# Swaps on a nanobody against a DUF1697 domain protein

The target is a DUF1697 domain-containing protein from Bacteria, possibly one domain of a longer chain.

Target sequence: MGGNCRGNPFTDEAKSDAAHLLVVFLKGAPDRKKVITLEKAIVGREHIHAKGRQLYIVYPDGIGRSRLTNSLIERKLETDGTARNWNTMLKVAALTA

The binder is a nanobody of 125 residues, numbered sequentially along the chain.

Starting sequence: DVQLVESGGGLVNPGGSLRLSCAASGRSISDYNMGWFRQAPGKEREFVVAIVGSFVIDDAVSLEGRFTISRDNAKNTVYLQINSLRPEDTAVYYCASVRLRDDGPYSSVNGWDYWGQGTLVTVSS

The predicted pose of the binder on its target:
């Protein structure tokens, strides 16, 4: 859970639409060029922010129909990852306090 | 529209494992987000885990690695594997679905349109 809540730039979404905010924990930190390539592949209203081995994603139009899929993320970043919902992150942080 | 039927519940000892099934009919599960909820005696129905689009979305309970969702599109069936069962896992387990385009808050019962009637899991104390 390394990067935790402090790396999340989507503070408004964390407060008002946390169900559509994901954190992907990557096996490796993607270089900046790969993150830019992923950003250019986004066809919807999704926003991403990479910090270290964490990728924060907001899905304003929902996750289910989004073309910003796990497989696209893994292909463009050339690394695997595990996604967790923001509310899950908050529950884990509270347990460690 | 889609009809869901859970099975596989029963009485198990603590530390045991159980695999629940949710057989769907009427429509293909490939067109739906699929999820599992549970309701313990005297409690509200609570979210466990779901496949939402291409992601598995879990709650803090699922982070212990004890609850694993999977699906088999050829059998039109979703599964919940529960390992290391504990008495607090005693609940009726419900399968739920919502169309991919109609998704909403996944941790709330209000985000899901179609429900099975549930299957009871009892973990002896």
């Amino acid at each position: 859970m390394g990067g935790n809540c402090r790396g999340n730039p989507f503070t408004d979404e964390a407060k008002s639409d946390a169900a559509h905010l994901l954190v992907v924990f990557l096996k490796g930190a993607p270089d900046r060029k790969k993150v830019i390539t992923l950003e250019k592949a986004i066809v919807g209203r999704e926003h991403i922010h990479a910090k270290g081995r964490q990728l924060y994603i907001v899905y304003p139009d929902g996750i289910g129909r989004s073309r910003l899929t796990n497989s696209l993320i893994e292909r463009k970043l050339e690394t695997d990852g595990t996604a967790r919902n923001w509310n899950t992150m908050l529950k884990v942080a509270a347990l460690t306090a | 529209d889609v009809q869901l039927v859970e099975s596989g519940g029963g009485l198990v000892n603590p530390g045991g494992s159980l695999r629940l099934s949710c057989a769907a009919s009427g429509r293909s599960i490939s067109d739906y987000n699929m999820g599992w909820f549970r309701q313990a005696p005297g409690k509200e129905r609570e979210f466990v885990v779901a496949i939402v689009g291409s992601f598995v979305i879990d709650d803090a309970v699922s982070l212990e690695g004890r609850f694993t969702i999977s699906r088999d599109n050829a059998k039109n069936t979703v599964y919940l594997q529960i390992n290391s069962l504990r008495p607090e896992d005693t609940a009726v387990y419900y399968c739920a679905s919502v169309r991919l385009r109609d998704d909403g808050p996944y941790s709330s019962v209000n985000g899901w349109d179609y429900w099975g009637q549930g299957t009871l899991v009892t973990v002896s104390s």

Structures and rankings here are all computed by a prediction model; no experiment has tested them.

In the starting model, two binder loops hold the target. In CDR2, V52 packs on the target's I63. S54 rests on T69, and its side chain hydrogen-bonds to the backbone of N70. F55 has the widest reach, touching L22, Y59, I63, N70, I73 and A83. D58 forms a salt bridge with R84, and D59 forms one with K91. In CDR3, L100 packs on G64 and Y106 on I63, while D103 sits against G62 and its side chain hydrogen-bonds to the backbone of I63 and G64.

Each mutant below carries one swap and is compared with the parent sequence, meaning the best design so far. A swap is carried forward only if its mutant ranks higher.

## Y106Q

Q: Y106, in CDR3, becomes Q, trading an aromatic ring for a smaller polar side chain. How does the mutant rank?

A: It ranks level with the parent sequence, which stays. Y106 packs on the target's I63. Q106 instead hydrogen-bonds through its side chain to N85 and to the backbone of A19. Perhaps the new polar contacts merely offset the lost packing.

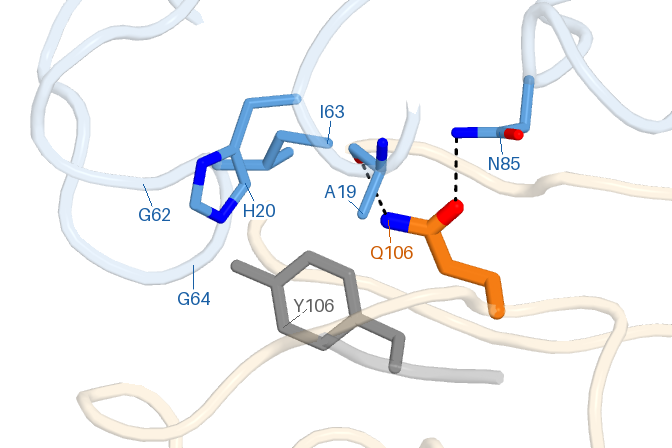
Y106Q in close-up, with the old side chain gray, the new one orange, and target residues A19, H20, G62, I63, G64 and N85 blue. The close-ups each come from a single predicted structure, whose polar contacts are dashed; some don't hold up in repeat predictions, and the text doesn't count them.

## F55N

Q: In CDR2, F55 becomes N, so a large aromatic gives way to a small polar amide. What does this do?

A: The mutant ranks far worse, and the parent sequence stays. F55 touches L22, Y59, I63, N70, I73 and A83 on the target; with N55 the model finds no placement it trusts. A likely reason is that a small polar group cannot replace the ring among these largely apolar neighbors.

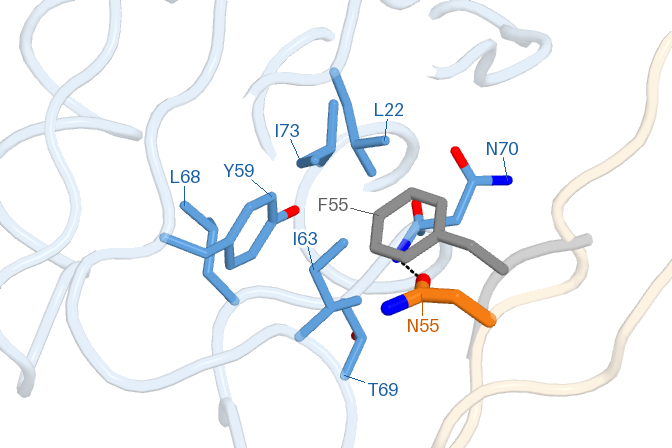
F55N in close-up, with target residues L22, Y59, I63, L68, T69, N70 and I73.

## L100E

Q: L100, in CDR3, becomes E, which puts a negative charge where there was a greasy side chain. Better or worse?

A: The mutant is a poorer predicted binder, so L100 stays. L100 packs on the target's G64, and E100 leaves the model without a dependable pose. The charge probably does not make up for the lost apolar contact, even with the target's R65 nearby.

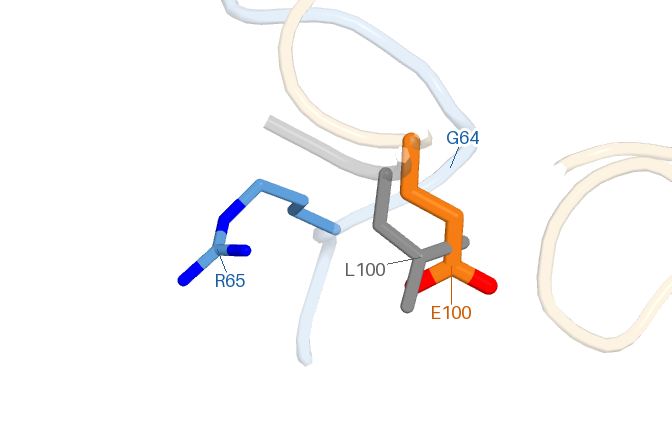
L100E in close-up, with target residues G64 and R65.

## R101Q

Q: Next door in CDR3, R101 becomes Q and loses its positive charge. Does the ranking move?

A: Hardly: the two come out even in the prediction, and R101 is kept. R101 only grazes the target's R65, and Q101 does the same. With so little contact on either side of the swap, there is little to gain or lose.

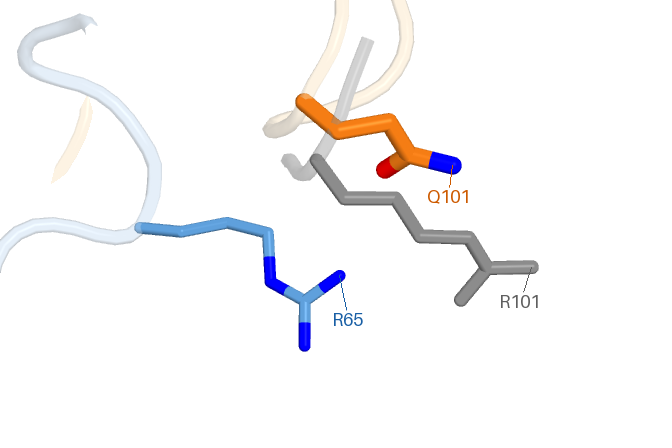
R101Q in close-up, with target residue R65.

## P105I

Q: P105, in CDR3, becomes I, exchanging a rigid residue for a more flexible apolar one. What follows?

A: The modelled interface neither improves nor deteriorates overall, and P105 stays. P105 has a faint contact with the target's A19, and I105 has no lasting one. Nearby, L100 gains packing on R65, while Y106 trades its packing on I63 for a hydrogen bond to N85. These shifts may roughly cancel.

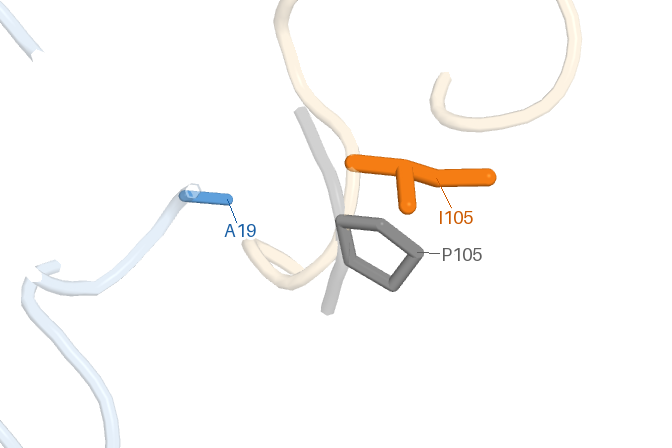
P105I in close-up, with target residue A19.

## S54W

Q: S54, in CDR2, becomes W, the largest side chain in place of one of the smallest. How does it fare?

A: The mutant falls far behind in the prediction, and S54 is retained. S54 packs on the target's T69 and its side chain hydrogen-bonds to the backbone of N70. No credible pose emerges for W54. The indole is probably too big for this spot, and it cannot be counted on to replace the serine's hydrogen bond.

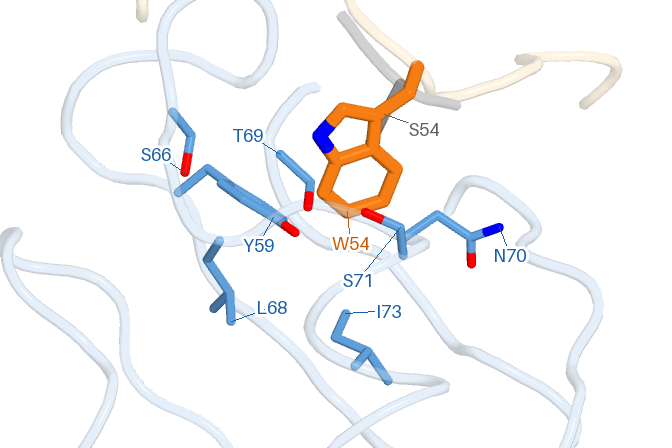
S54W in close-up, the variant laid onto the earlier design's pose, with target residues Y59, S66, L68, T69, N70, S71 and I73.

## V52L

Q: V52, in CDR2, becomes L, which stays apolar but is slightly larger. Is that close enough?

A: No; the mutant ranks lower and V52 remains. V52 packs on the target's I63, whereas L52 comes with no pose the model is sure of. Greasiness is unchanged, so the difference in size and shape is the likelier cause.

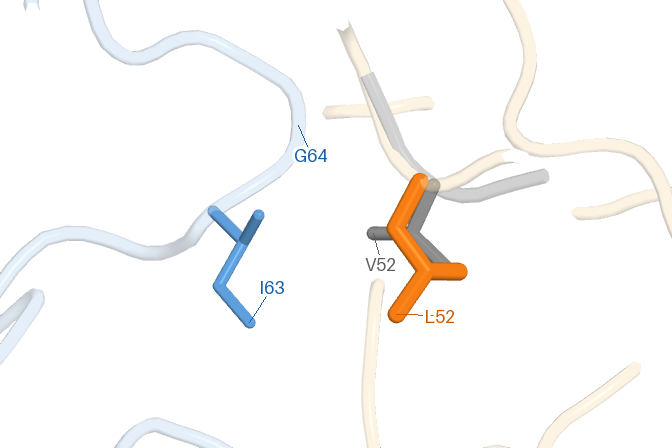
V52L in close-up, with target residues I63 and G64.

## G53D

Q: G53, in CDR2, becomes D, gaining a charged side chain where there was none. What is the effect?

A: The modelled interface deteriorates badly, and the parent sequence keeps G53. The glycine makes only light contact with the target's I63 and G64, yet D53 leaves the binder without a reliable placement. Added bulk and charge probably do not suit so close an approach.

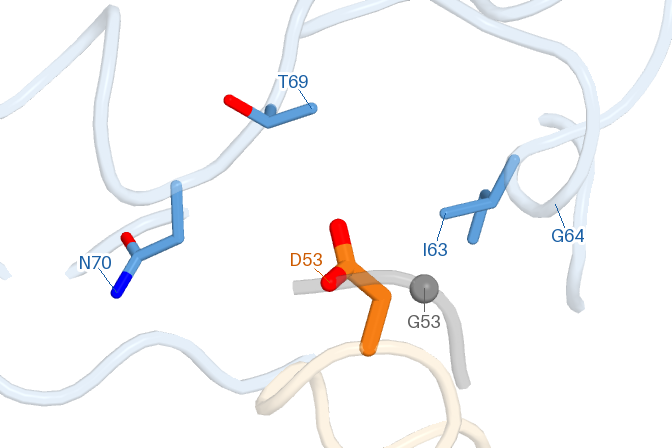
G53D in close-up, with target residues I63, G64, T69 and N70.

## D58P

Q: D58, in CDR2, becomes P, so a charged residue turns into a rigid, uncharged one. What happens?

A: The mutant is a better predicted binder and becomes the parent sequence. D58 has a salt bridge with the target's R84. P58 gives that up, but packs on R84 and makes a hydrogen bond from its own backbone to T88. The new contacts may outweigh the lost charge pair, though this one swap cannot separate proline's shape from the removal of the aspartate.

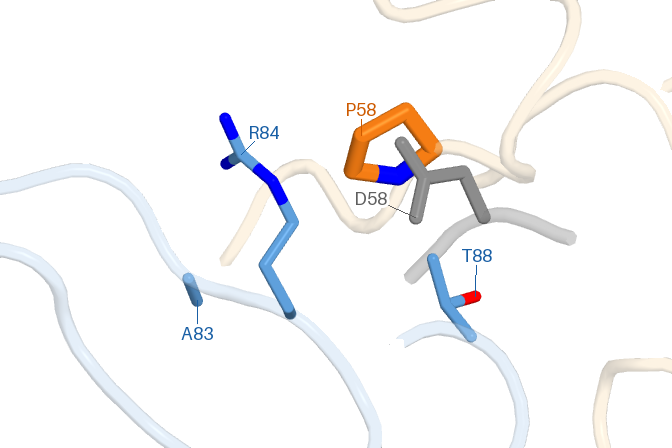
D58P in close-up, with target residues A83, R84 and T88.

## G104F

Q: With P58 now in place, G104 in CDR3 becomes F, a large aromatic where there was no side chain. Does it help?

A: It ranks worse, so G104 stays. The glycine lightly touches the target's A19 and H20, and F104 yields no pose to rely on. Bulk is the simplest suspect, since the ring needs room that a glycine does not.

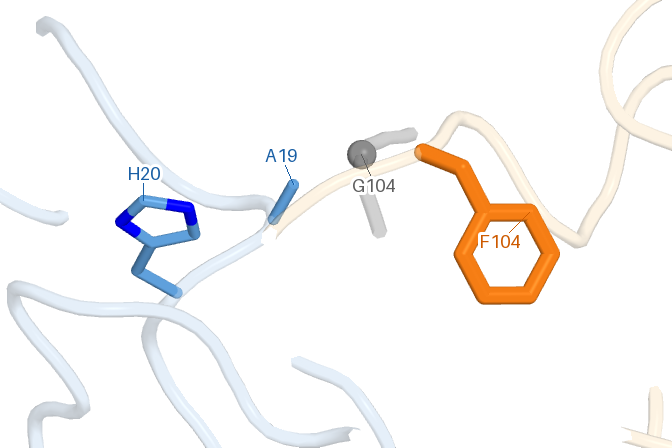
G104F in close-up, with target residues A19 and H20.

## F55L

Q: F55 becomes L, which keeps the greasy character but drops the ring. Is that enough?

A: Far from it: the mutant comes out well behind, and F55 stays. F55 still spans L22, Y59, I63, N70, I73 and A83 on the target, and L55 gives no trustworthy pose. Since leucine is apolar too, the aromatic ring itself seems to matter.

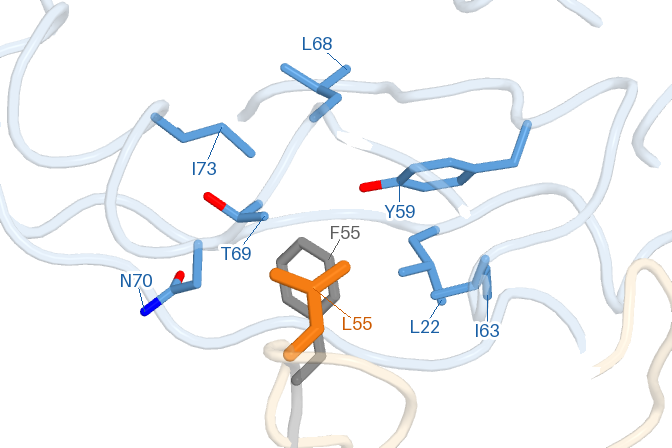
F55L in close-up, with target residues L22, Y59, I63, L68, T69, N70 and I73.

## S54L

Q: S54 becomes L, apolar and larger than serine but smaller than tryptophan. How does this one rank?

A: Far lower than the parent sequence, which keeps S54. The serine's packing on the target's T69 and its side chain's hydrogen bond to the backbone of N70 have no confident replacement in L54. Leucine is bulkier and cannot hydrogen-bond through its side chain, and either could be to blame.

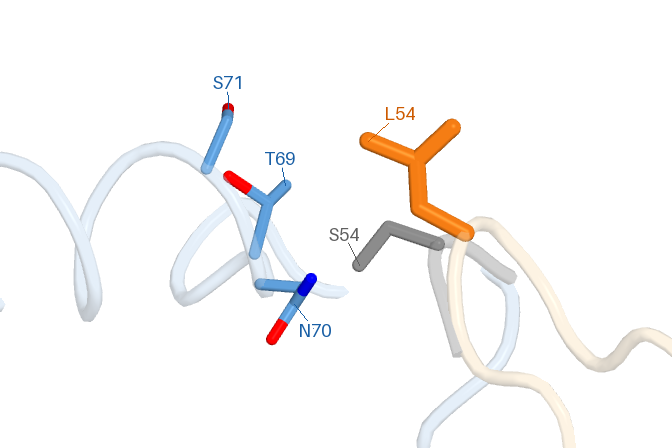
S54L in close-up, the variant laid onto the earlier design's pose, with target residues T69, N70 and S71.

## Y106E

Q: Y106 becomes E, bringing a negative charge. What does the prediction say?

A: There is no real change in rank, and Y106 stays. In this parent sequence Y106 only brushes the target's A19, H20, I63 and N85. E106 packs on N85 and hydrogen-bonds to it. That gain is local, and perhaps too small to shift the ranking.

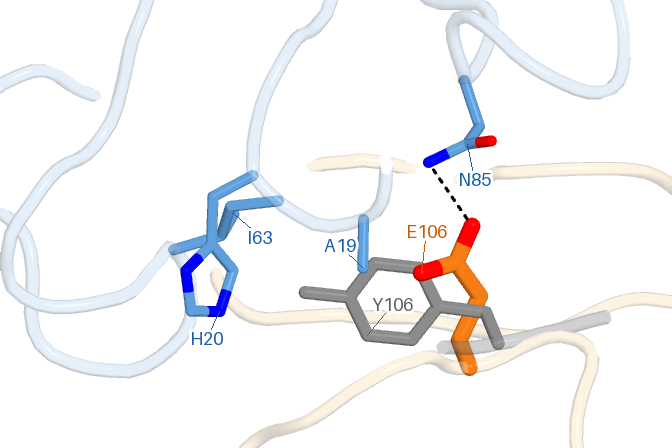
Y106E in close-up, with target residues A19, H20, I63 and N85.

## R101M

Q: R101 becomes M, long and uncharged. Does it find a use?

A: The mutant and the parent sequence are about equal, so R101 stays. R101 skims the target's R65, while M101 packs on it properly. The extra contact buys no visible advantage, perhaps because it lies at a spot that matters little.

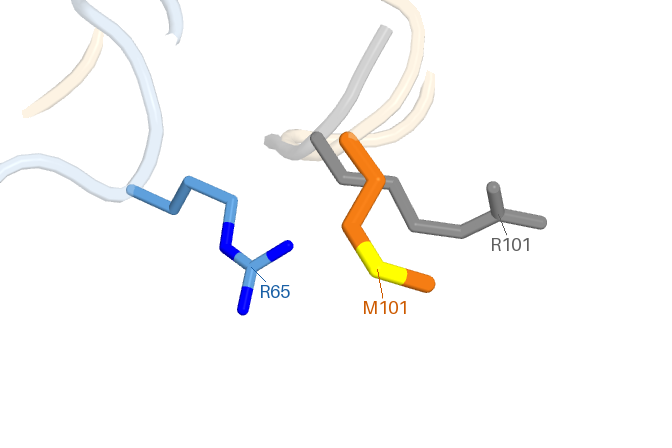
R101M in close-up, with target residue R65.

## Y106Q, with P58 present

Q: The Y106Q swap returns, now in a parent sequence that carries P58. Is the answer the same?

A: No, it now ranks far better and becomes the parent sequence. Y106 makes only light contacts here, and Q106 hydrogen-bonds through its side chain to the target's N85 and to the backbone of A19. Those same bonds brought no gain beside D58, so they cannot be the whole explanation. The benefit may depend on P58, but the contacts do not show how.

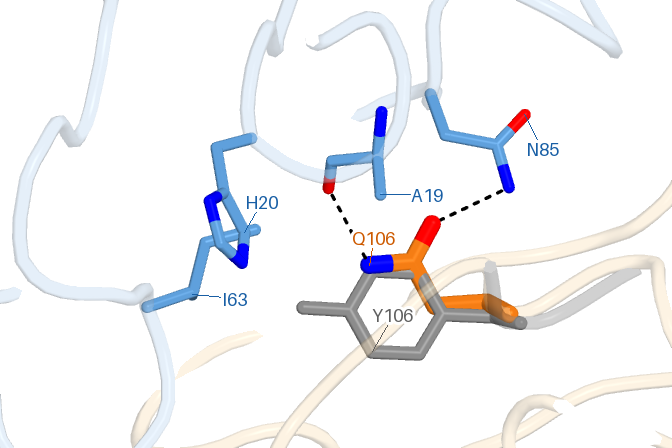
Y106Q in close-up, with target residues A19, H20, I63 and N85.

## S107N

Q: S107, in CDR3, becomes N, a longer side chain that is still polar. What changes?

A: The modelled interface improves, and N107 is carried forward. S107 hydrogen-bonds to the target's N85. N107 keeps that bond, adds one to T88 and packs on N87, probably because the longer amide reaches further. F55 also gains packing on T69 and L100 on R65, so the improvement may not be purely local.

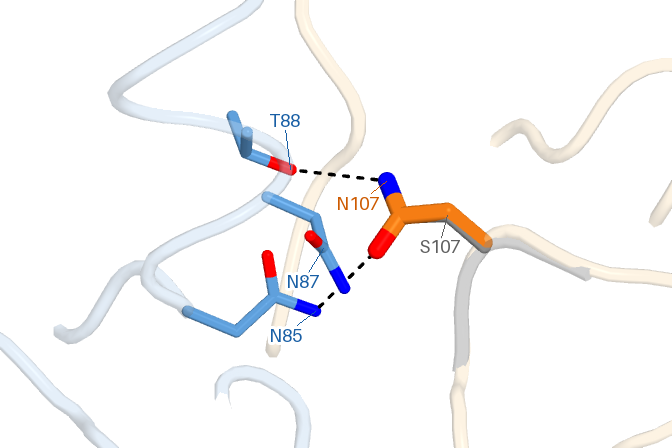
S107N in close-up, with target residues N85, N87 and T88.

## F55Y

Q: F55 becomes Y, which keeps the ring and adds a hydroxyl. Is it tolerated?

A: It is not; the mutant ranks far worse and F55 stays. F55 now packs on T69 as well as L22, Y59, I63, N70, I73 and A83, and Y55 has no convincing pose. Since the ring is kept, the added polar hydroxyl is the likely problem.

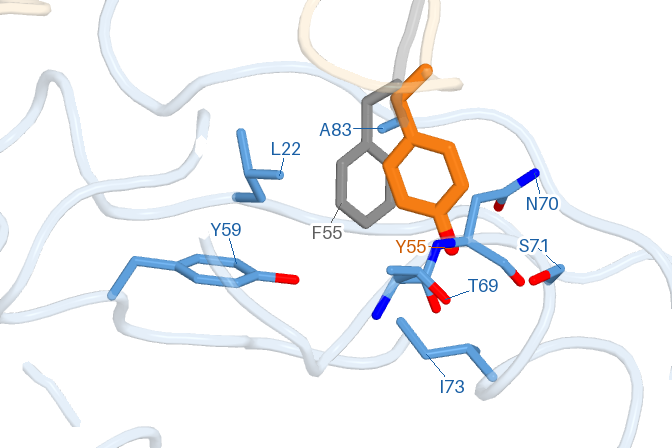
F55Y in close-up, the variant laid onto the earlier design's pose, with target residues L22, Y59, T69, N70, S71, I73 and A83.

## F55S

Q: F55 becomes S, small and polar. What is the result?

A: The mutant is a much poorer predicted binder, and F55 is kept. All seven of the phenylalanine's target contacts lack a confident substitute in S55. Serine is probably too small and too polar to fill the ring's place.

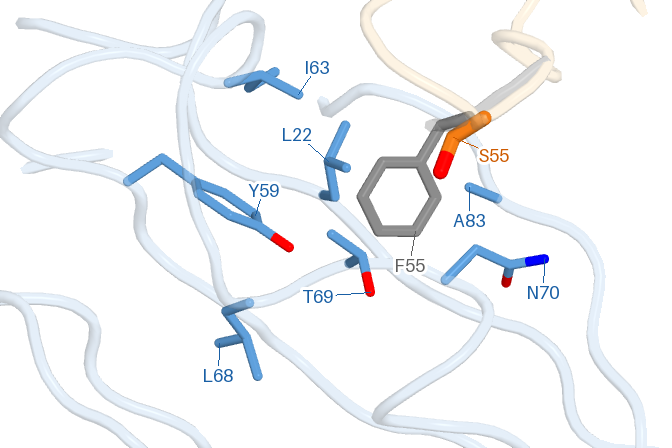
F55S in close-up, the variant laid onto the earlier design's pose, with target residues L22, Y59, I63, L68, T69, N70 and A83.

## V56L

Q: V56, in CDR2 beside F55, becomes L, a slightly larger apolar residue. Does it matter?

A: Very much: the mutant ranks far lower, and V56 stays. Both V56 and L56 barely reach the target's A83. Elsewhere, F55 loses its packing on T69 and D103 its hydrogen bond to H20. The larger side chain may disturb its surroundings, but these modest losses do not fully explain so large a drop.

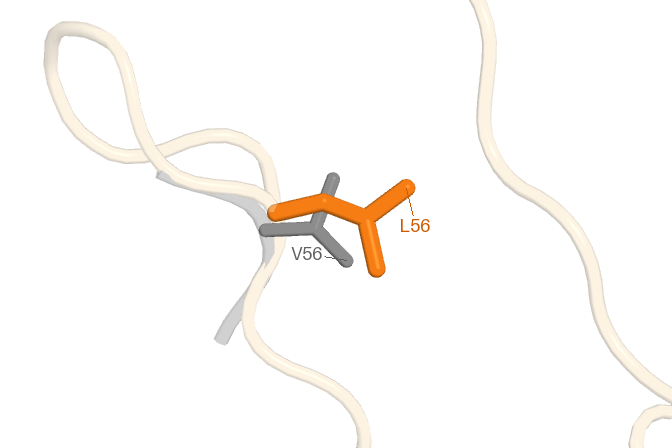
V56L in close-up, with no target residue close enough to be drawn.

## The final design

The best design overall is the S107N mutant, which carries D58P, Y106Q and S107N together. It ranks far better than the starting design, and its predicted interface is confident.

Final sequence: DVQLVESGGGLVNPGGSLRLSCAASGRSISDYNMGWFRQAPGKEREFVVAIVGSFVIPDAVSLEGRFTISRDNAKNTVYLQINSLRPEDTAVYYCASVRLRDDGPQNSVNGWDYWGQGTLVTVSS

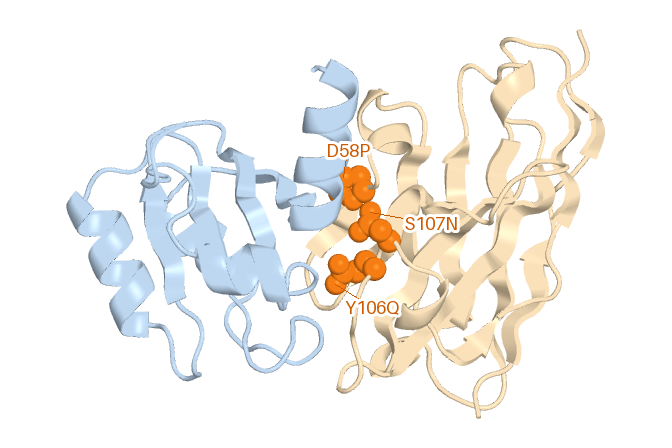
The whole final complex, with the target pale blue, the binder pale orange, and the side chains that differ from the start shown as orange spheres.

## What this target wants from a binder

The predictions favor a phenylalanine at position 55, set among L22, Y59, I63, T69, N70, I73 and A83 of the target. N, S, L and Y all rank far worse there, so the site appears to want a side chain that is both aromatic and free of polar groups.

Around it, they favor compact residues: serine at 54, glycine at 53, and valine at 52 and 56. Every larger replacement tried at these positions ranks lower. In CDR3, L100 is preferred to a charged glutamate, and G104 to a bulky phenylalanine.

Near R84 and T88, proline at 58 is favored over aspartate, for reasons still uncertain. Toward A19, N85, N87 and T88, polar side chains that hydrogen-bond do well: asparagine at 107, and glutamine at 106, though glutamine helps only once P58 is present. Glutamate at 106 brings no gain.

Positions 101 and 105 look tolerant of the swaps tried. D59, with its salt bridge to K91, and D103, with its hydrogen bonds to I63 and G64, persist in the final model. Neither was varied, so keeping them is a cautious choice rather than a tested lesson.